Minibinder variants against Actinomyces naeslundii UreE

The starting design is a helical minibinder of 85 residues that lays its third and fourth helices against the urease accessory protein UreE from Actinomyces naeslundii. All structures here, and all effects on binding, are computed predictions rather than measurements.

Target sequence: MIIESISGNIHDLPGEDLEDVHVESVVLPLADLTKRIQRVRSDHGTELGIRLAPGAPDLREGDILLRNERGIVVVRLEPTDVLVIAPVTVREMGVVAHNLGNRHLPAQFFGPAEPFPGLEGHDGVMVIQYDHTAEHYLEHLGVRHARMERSMPVPFRHAEHTH

Starting design: SKEKKEAATIAMLKKERDLIMKNGGKYKLSKKTLKKLQKLIKKYKGDASFILQAGYFIGYIKLYSKSKEAKELSKFFFKLLLKKQ

Predicted structure:
């Protein structure tokens, strides 16, 4: 079965619409949310093809892939293997961030209020998908960082893939 | 607020990065925009989270832009980071 468009998101449904509804989950890595064409399988063995038009919005957590009399099939996220970069000084922050931007690695940023295990008290972080060359660079410089699995709020995206 | 103004400055940098990427490096950061960014970056240089984001976008811009203005922005940024006192 081929899904060519997403009609809704489970978080937009009234709570009464979900009472006694059978729910199946397709667990995707964050990186796969940007894929226009992919084959997926639910936690109940339902196989679907996804084929989204160019220019359609990316998949999001909670998107409804299939809705029928038997229930719904929804998109769920798995944690992404990430490198969390938490430099200690403002000078380190500028130098490291400039280097990683110069490598065009997609990044997300979080302020001091966002918790990251092992980095308590951080003054702000840059998060990238795990990259062993970036890890080696940070280890060589002695810059505070941690590798972990983390549920990201949005997919990582290369700017050159803006189609 | 200060946080909103910092976010707006980062949005300016992100917009410049996106314009450079869209135009294959033929887009050039204007002198007017360069001067505005220099003023704002100097103003907010004490904020670690701001410098982390600004550095990233400036490095990205320098990678793809061959313009004098992009090089000046990067050079200015490092001058601010290396200043003591």
């Amino acid at each position: 079965m081929i899904i060519e468009s997403i009609s809704g998101n489970i978080h937009d449904l009234p709570g009464e619409d979900l009472e006694d509804v059978h729910v199946e989950s397709v667990v995707l890595p964050l990186a796969d949310l940007t894929k226009r064409i992919q084959r997926v399988r639910s936690d109940h063995g339902t196989e679907l093809g996804i084929r989204l038009a160019p220019g359609a919005p990316d998949l999001r957590e909670g998107d409804i892939l299939l809705r029928n009399e038997r229930g719904i099939v929804v998109v769920r996220l798995e944690p992404t293997d990430v490198l969390v970069i938490a430099p200690v000084t403002v000078r380190e922050m500028g130098v490291v961030a400039h280097n990683l931007g110069n490598r065009h690695l997609p990044a997300q940023f979080f302020g001091p209020a966002e918790p990251f295990p092992g980095l308590e008290g951080h003054d702000g972080v840059m998060v990238i998908q795990y990259d062993h060359t970036a890890e080696h660079y940070l280890e060589h410089l002695g810059v505070r960082h941690a590798r972990m699995e983390r549920s990201m709020p949005v997919p990582f995206r290369h700017a050159e893939h803006t189609h | 607020s200060k946080e909103k103004k910092e976010a707006a400055t980062i949005a300016m940098l992100k917009k410049e990065r996106d314009l450079i990427m869209k135009n294959g490096g033929k887009y050039k950061l204007s002198k007017k925009t360069l001067k505005k960014l220099q003023k704002l970056i100097k103003k907010y240089k004490g904020d670690a989270s701001f410098i982390l984001q600004a550095g990233y976008f400036i490095g990205y811009i320098k990678l793809y832009s061959k313009s004098k203005e992009a090089k000046e922005l990067s050079k200015f940024f490092f001058k601010l980071l290396l200043k003591k006192q």

Binder helix 3 runs along the target helix that spans Val90 to Asn102 and reaches the neighbouring strands at Phe109 and Met126. Helix 4 meets the same target helix, while helix 1 touches the target near its C terminus, at Ala159 and Glu160. Each mutant is built on and compared with the baseline, the best design so far, which is initially the starting design.

Met21Arg, in binder helix 1, is predicted to bind worse. The methionine rests against target Ala159 and Glu160, whereas the arginine lies beside target Arg157. Repulsion between the positive charges probably contributes, and new hydrogen bonds elsewhere, to target His98 and His104, do not make up the loss.

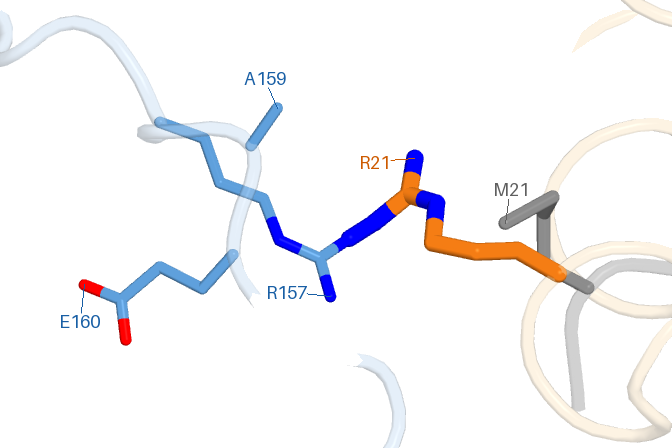
Met21Arg near target Arg157, Ala159 and Glu160, with the old side chain in gray, the new one in orange and target residues in blue. Here and below, any dashes link polar atoms that lie close in one sampled model; the discussion ignores those that don't recur across predictions.

Phe78Tyr, in helix 4, ranks about level with the baseline and is not kept. The phenylalanine contacts target Val95 and His98. Tyrosine stays against His98 and hydrogen bonds to it but leaves Val95, so a polar gain may offset a nonpolar loss.

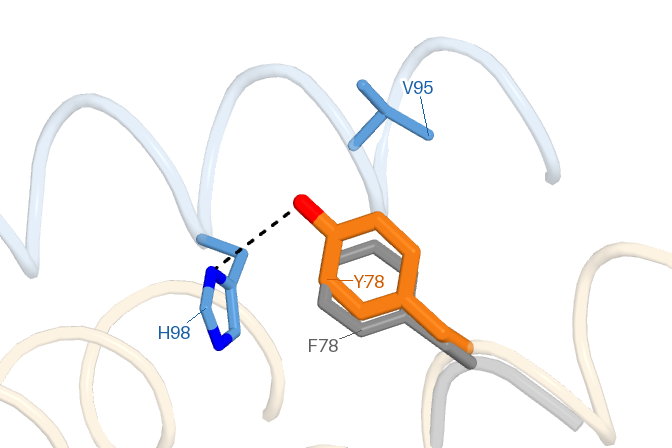
Phe78Tyr beside target Val95 and His98.

Gln53Phe, in helix 3, ranks lower. Either side chain lies against target Phe109, but in the mutant, binder Leu52 loses target Met126 while gaining Gly124, and binder Tyr56 stops packing against target Leu105. The bulkier ring may unsettle its neighbours, at a cost that new backbone hydrogen bonds from helix 1 to target Thr162 do not cover.

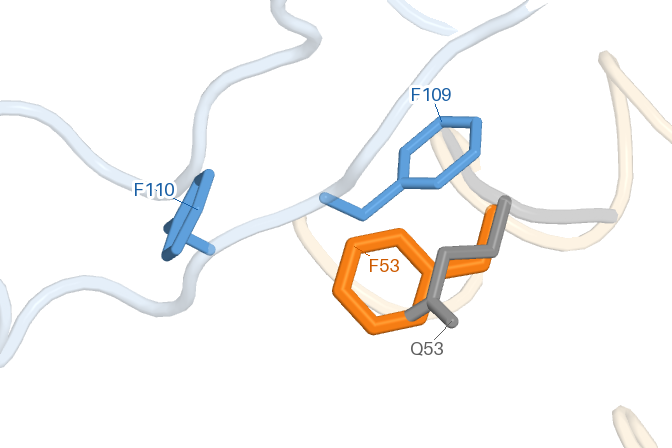
Gln53Phe with target Phe109 and Phe110.

With Tyr56Ile, in the middle of helix 3, the design is predicted to bind far worse. The tyrosine nestles among target Ala97, Leu100, Gly101, Leu105, Ala107, Phe109 and Met126, and hydrogen bonds to the Leu105 backbone. The mutant cannot be placed reliably on the target. Isoleucine is shorter and has neither ring nor hydroxyl, which suggests that an anchor has been removed.

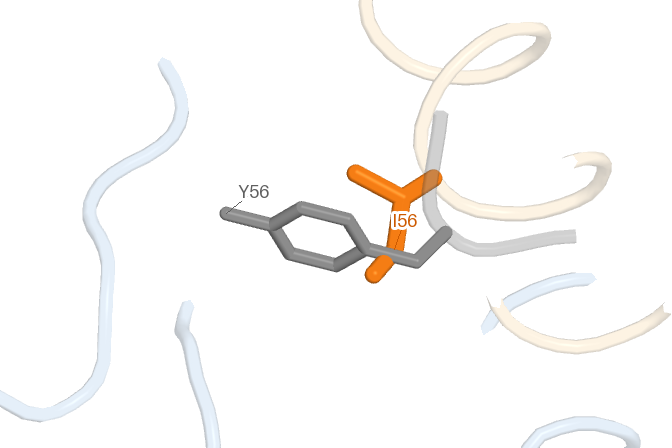
Tyr56Ile, with the old binder laid onto the new pose and no target residue near enough to draw.

Gln85Pro, at the binder's C terminus, ranks higher and becomes the baseline. Neither residue holds a steady contact with the target, so the contacts do not explain the gain.

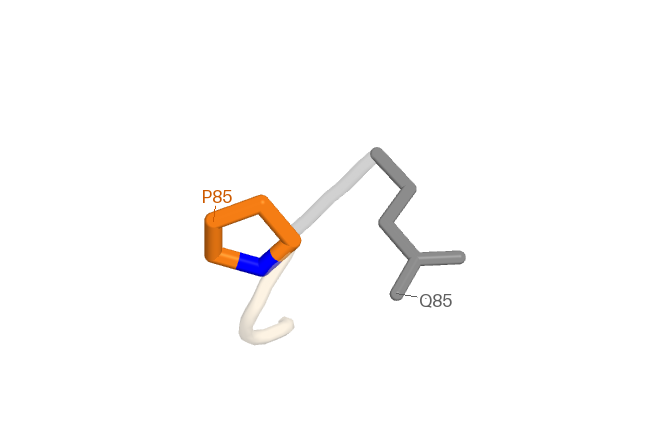
Gln85Pro, with the old binder superimposed on the new pose and no target residue within drawing range.

Gly59His, in helix 3, ranks far lower. The glycine backbone hydrogen bonds to target Asn102, and with histidine there is no dependable model of the complex. Having no side chain, glycine lets helices approach closely, and a ring probably does not fit in the gap.

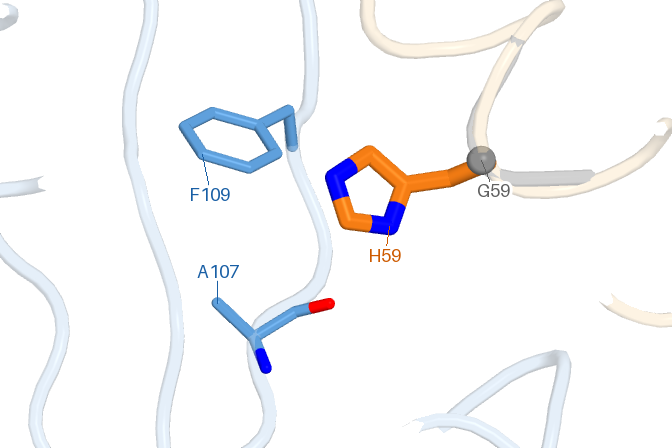
Gly59His, with the old binder laid onto the new pose and target Ala107 and Phe109 drawn.

Predicted binding is far worse for Leu52Trp, also in helix 3. The leucine sits in a nonpolar pocket formed by target Pro87, Met93, Phe109, Val125 and Met126. Tryptophan touches all of these and also target Ile85, Val96 and Ala97, but binder Ile51 comes away from target Met93. The large ring may overfill the pocket, so touching more residues need not mean a better fit.

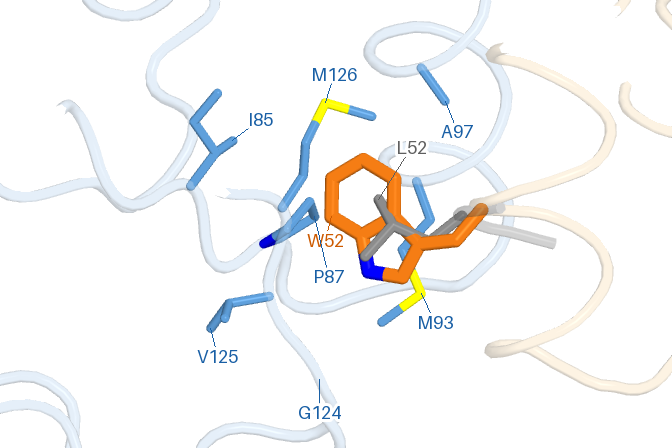
Leu52Trp among target Ile85, Pro87, Met93, Ala97, Val125 and Met126.

Arg17His, in helix 1, is predicted to bind worse. The arginine forms a salt bridge with target Glu160, while histidine makes no lasting contact with the target. Being shorter and mostly uncharged, it probably cannot replace that pairing.

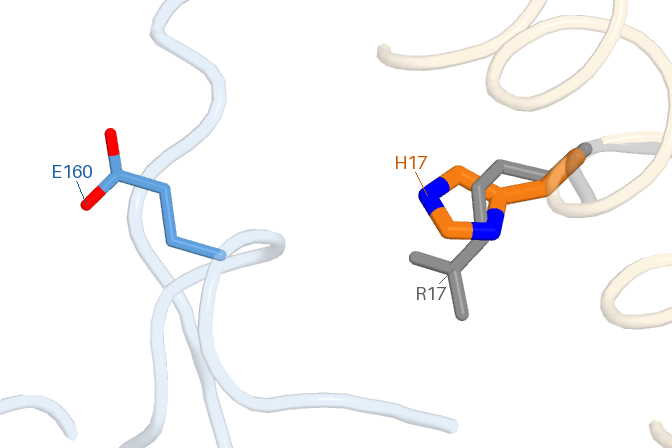
Arg17His with target Glu160.

Lys84Leu, in the binder's C-terminal tail, is predicted to bind better and joins Gln85Pro in the baseline. The lysine holds a positive charge close to target Arg91. Leucine instead lies against target Val90, with a backbone hydrogen bond to Arg91. Nearby, binder Leu81 gains packing with target Arg91 and Val95, while binder Leu82 loses its packing with Arg91. Relief of repulsion and added nonpolar contact may both help.

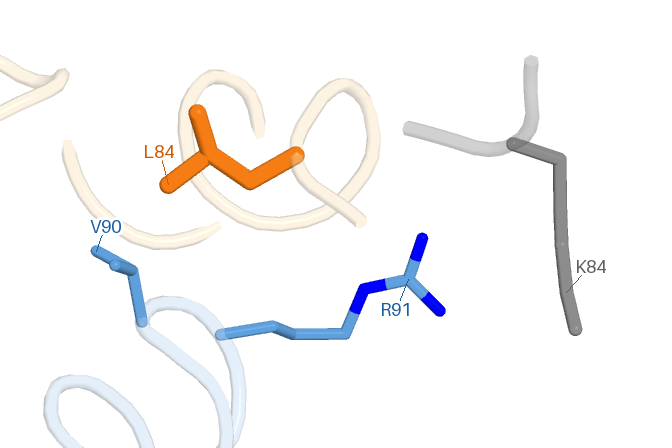
Lys84Leu near target Val90 and Arg91, with the old binder overlaid on the new pose.

Gly59Tyr ranks far below the baseline. As with histidine, the model finds no trustworthy placement once the glycine next to target Asn102 is replaced. Both results point to a lack of room, although neither tests a small side chain.

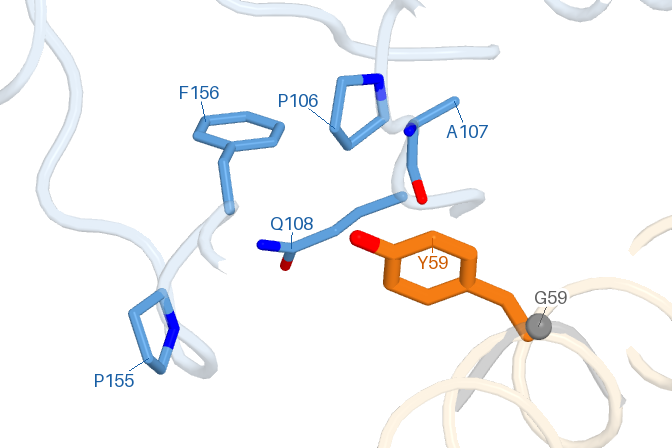
Gly59Tyr, with the old binder laid onto the new pose, near target Pro106, Ala107, Gln108, Pro155 and Phe156.

Ser49Phe, early in helix 3, ranks slightly higher and is carried forward. The serine only grazes target Asp123, whereas phenylalanine reaches across target Phe109, Phe110, Gly111 and Gly124. The small gain plausibly comes from covering a surface that serine is too short to reach.

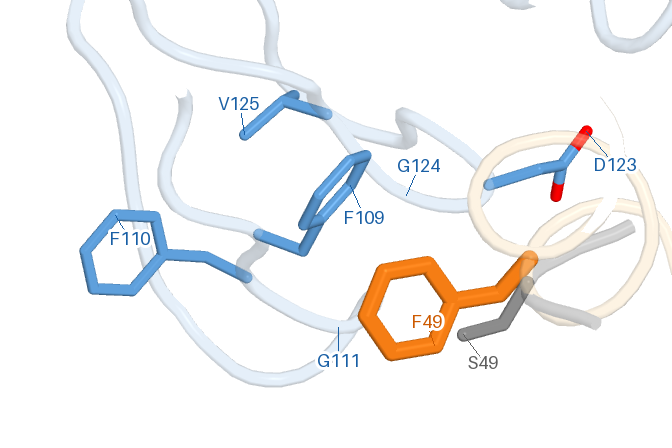
Ser49Phe with target Phe109, Phe110, Gly111, Asp123 and Gly124.

Tyr60Gln, in helix 3, leaves predicted binding about the same, and the baseline stands. The tyrosine leans on target Gly101, His104 and Ala159. Glutamine retains only Gly101 among these, adding a hydrogen bond between their backbones and another to target Glu160. Binder Arg17 also pairs with Glu160, but binder Tyr56 and Leu81 lose some packing. The polar gains appear to balance the losses.

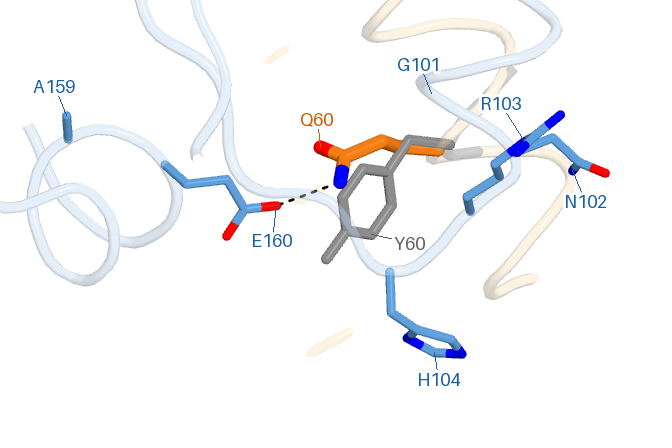
Tyr60Gln with target Gly101, His104, Ala159 and Glu160.

Tyr60Arg ranks about even with the baseline and is not adopted. Arginine also keeps target Gly101 and gives up His104 and Ala159, forming instead a hydrogen bond to the target Arg103 backbone and a salt bridge with Glu160. Binder Arg17 again engages Glu160, while binder Gly59 loses its bond to target Asn102 and binder Tyr56 its packing against target Leu105. Position 60 seems to accept different long side chains, each finding its own partners.

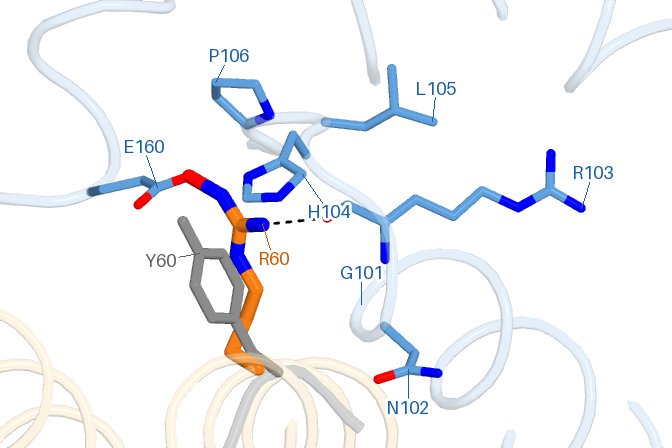
Tyr60Arg with target Gly101, Arg103, His104 and Glu160.

Lys62Thr, in helix 3, makes little difference to the ranking, so lysine stays. The lysine only brushes target His98 and Asn102, and threonine hydrogen bonds to Asn102. Other hydrogen bonds appear, but binder Tyr64, Leu81 and Leu84 lose packing against target His104, Arg91 and Val90, respectively, which may cancel any benefit.

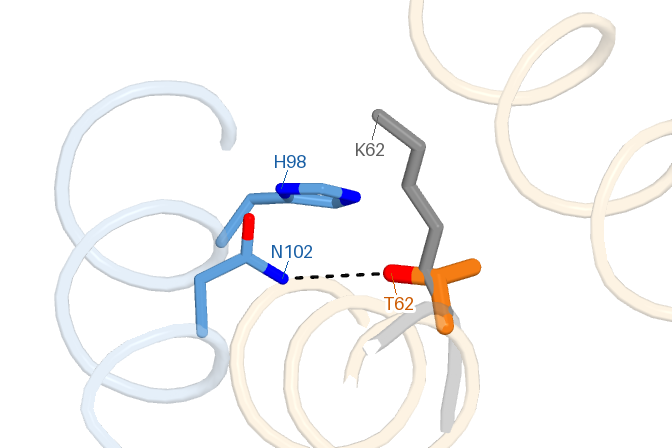
Lys62Thr beside target His98 and Asn102.

Leu52Met is predicted to bind about as well as the baseline and is not retained. Methionine occupies the same pocket as leucine, trading target Pro87 for Gly124. Elsewhere, binder Ile51 and Tyr64 lose some packing and binder Pro85 gains backbone hydrogen bonds. A flexible nonpolar side chain of similar size appears to suit the pocket about equally.

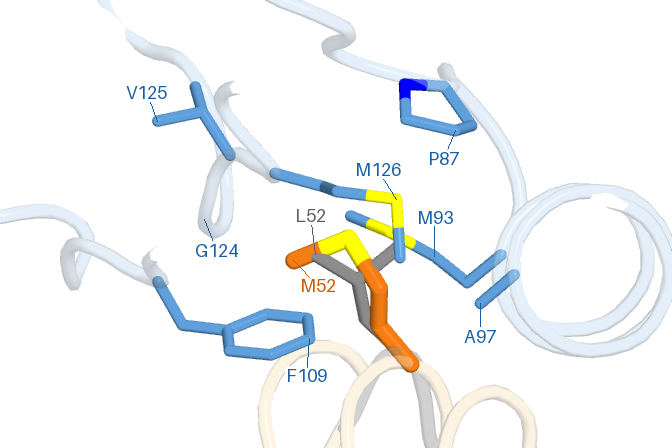
Leu52Met among target Pro87, Met93, Phe109, Gly124, Val125 and Met126.

The Leu52Lys mutant ranks far lower. The binder takes a different pose, in which the lysine forms a salt bridge with target Glu114 in place of leucine's pocket contacts. Burying a charge among nonpolar residues is costly, which probably disfavors the original arrangement.

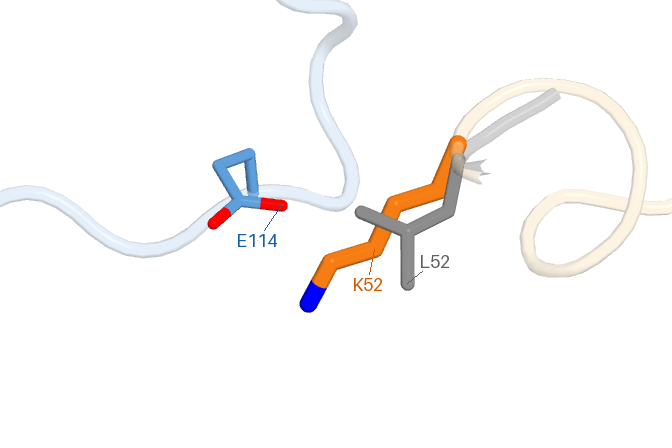
Leu52Lys with target Glu114, the old binder superimposed on the new pose.

The best design overall is Ser49Phe+Lys84Leu+Gln85Pro. It is predicted to bind far better than the starting design, and its interface is modelled with confidence.

Final design: SKEKKEAATIAMLKKERDLIMKNGGKYKLSKKTLKKLQKLIKKYKGDAFFILQAGYFIGYIKLYSKSKEAKELSKFFFKLLLKLP

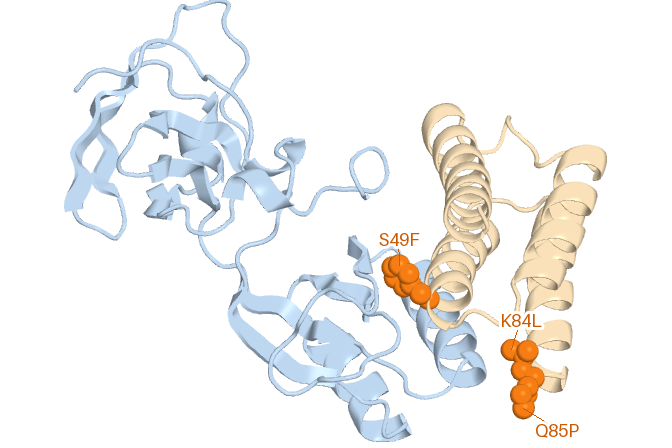
The whole final complex, with the target in pale blue, the binder in pale orange and the side chains that differ from the start as orange spheres.

Against this target, the predictions favor an interface carried by binder positions 52, 56 and 59 of helix 3. They call for a medium-sized nonpolar side chain, leucine or methionine, at 52 in the pocket around target Met93 and Met126. They favor tyrosine at 56, filling the space between the target's helix and strands and bonding to its Leu105 backbone, and glycine at 59, where the binder passes target Asn102. Tryptophan or lysine at 52, isoleucine at 56 and bulky rings at 59 bring the largest predicted losses.

Around that core, the predictions favor leucine at binder position 84 against target Val90, arginine at 17 within reach of target Glu160, methionine at 21 against target Ala159 and, slightly, phenylalanine at 49 over target Phe109 and Phe110. Proline at 85 is also preferred, for no reason evident in the contacts. Binder positions 60, 62 and 78 tolerate the polar replacements tried, but their new hydrogen bonds bring no net predicted gain. The predictions argue against phenylalanine in place of binder Gln53, and against positive charge beside target Arg91 or Arg157.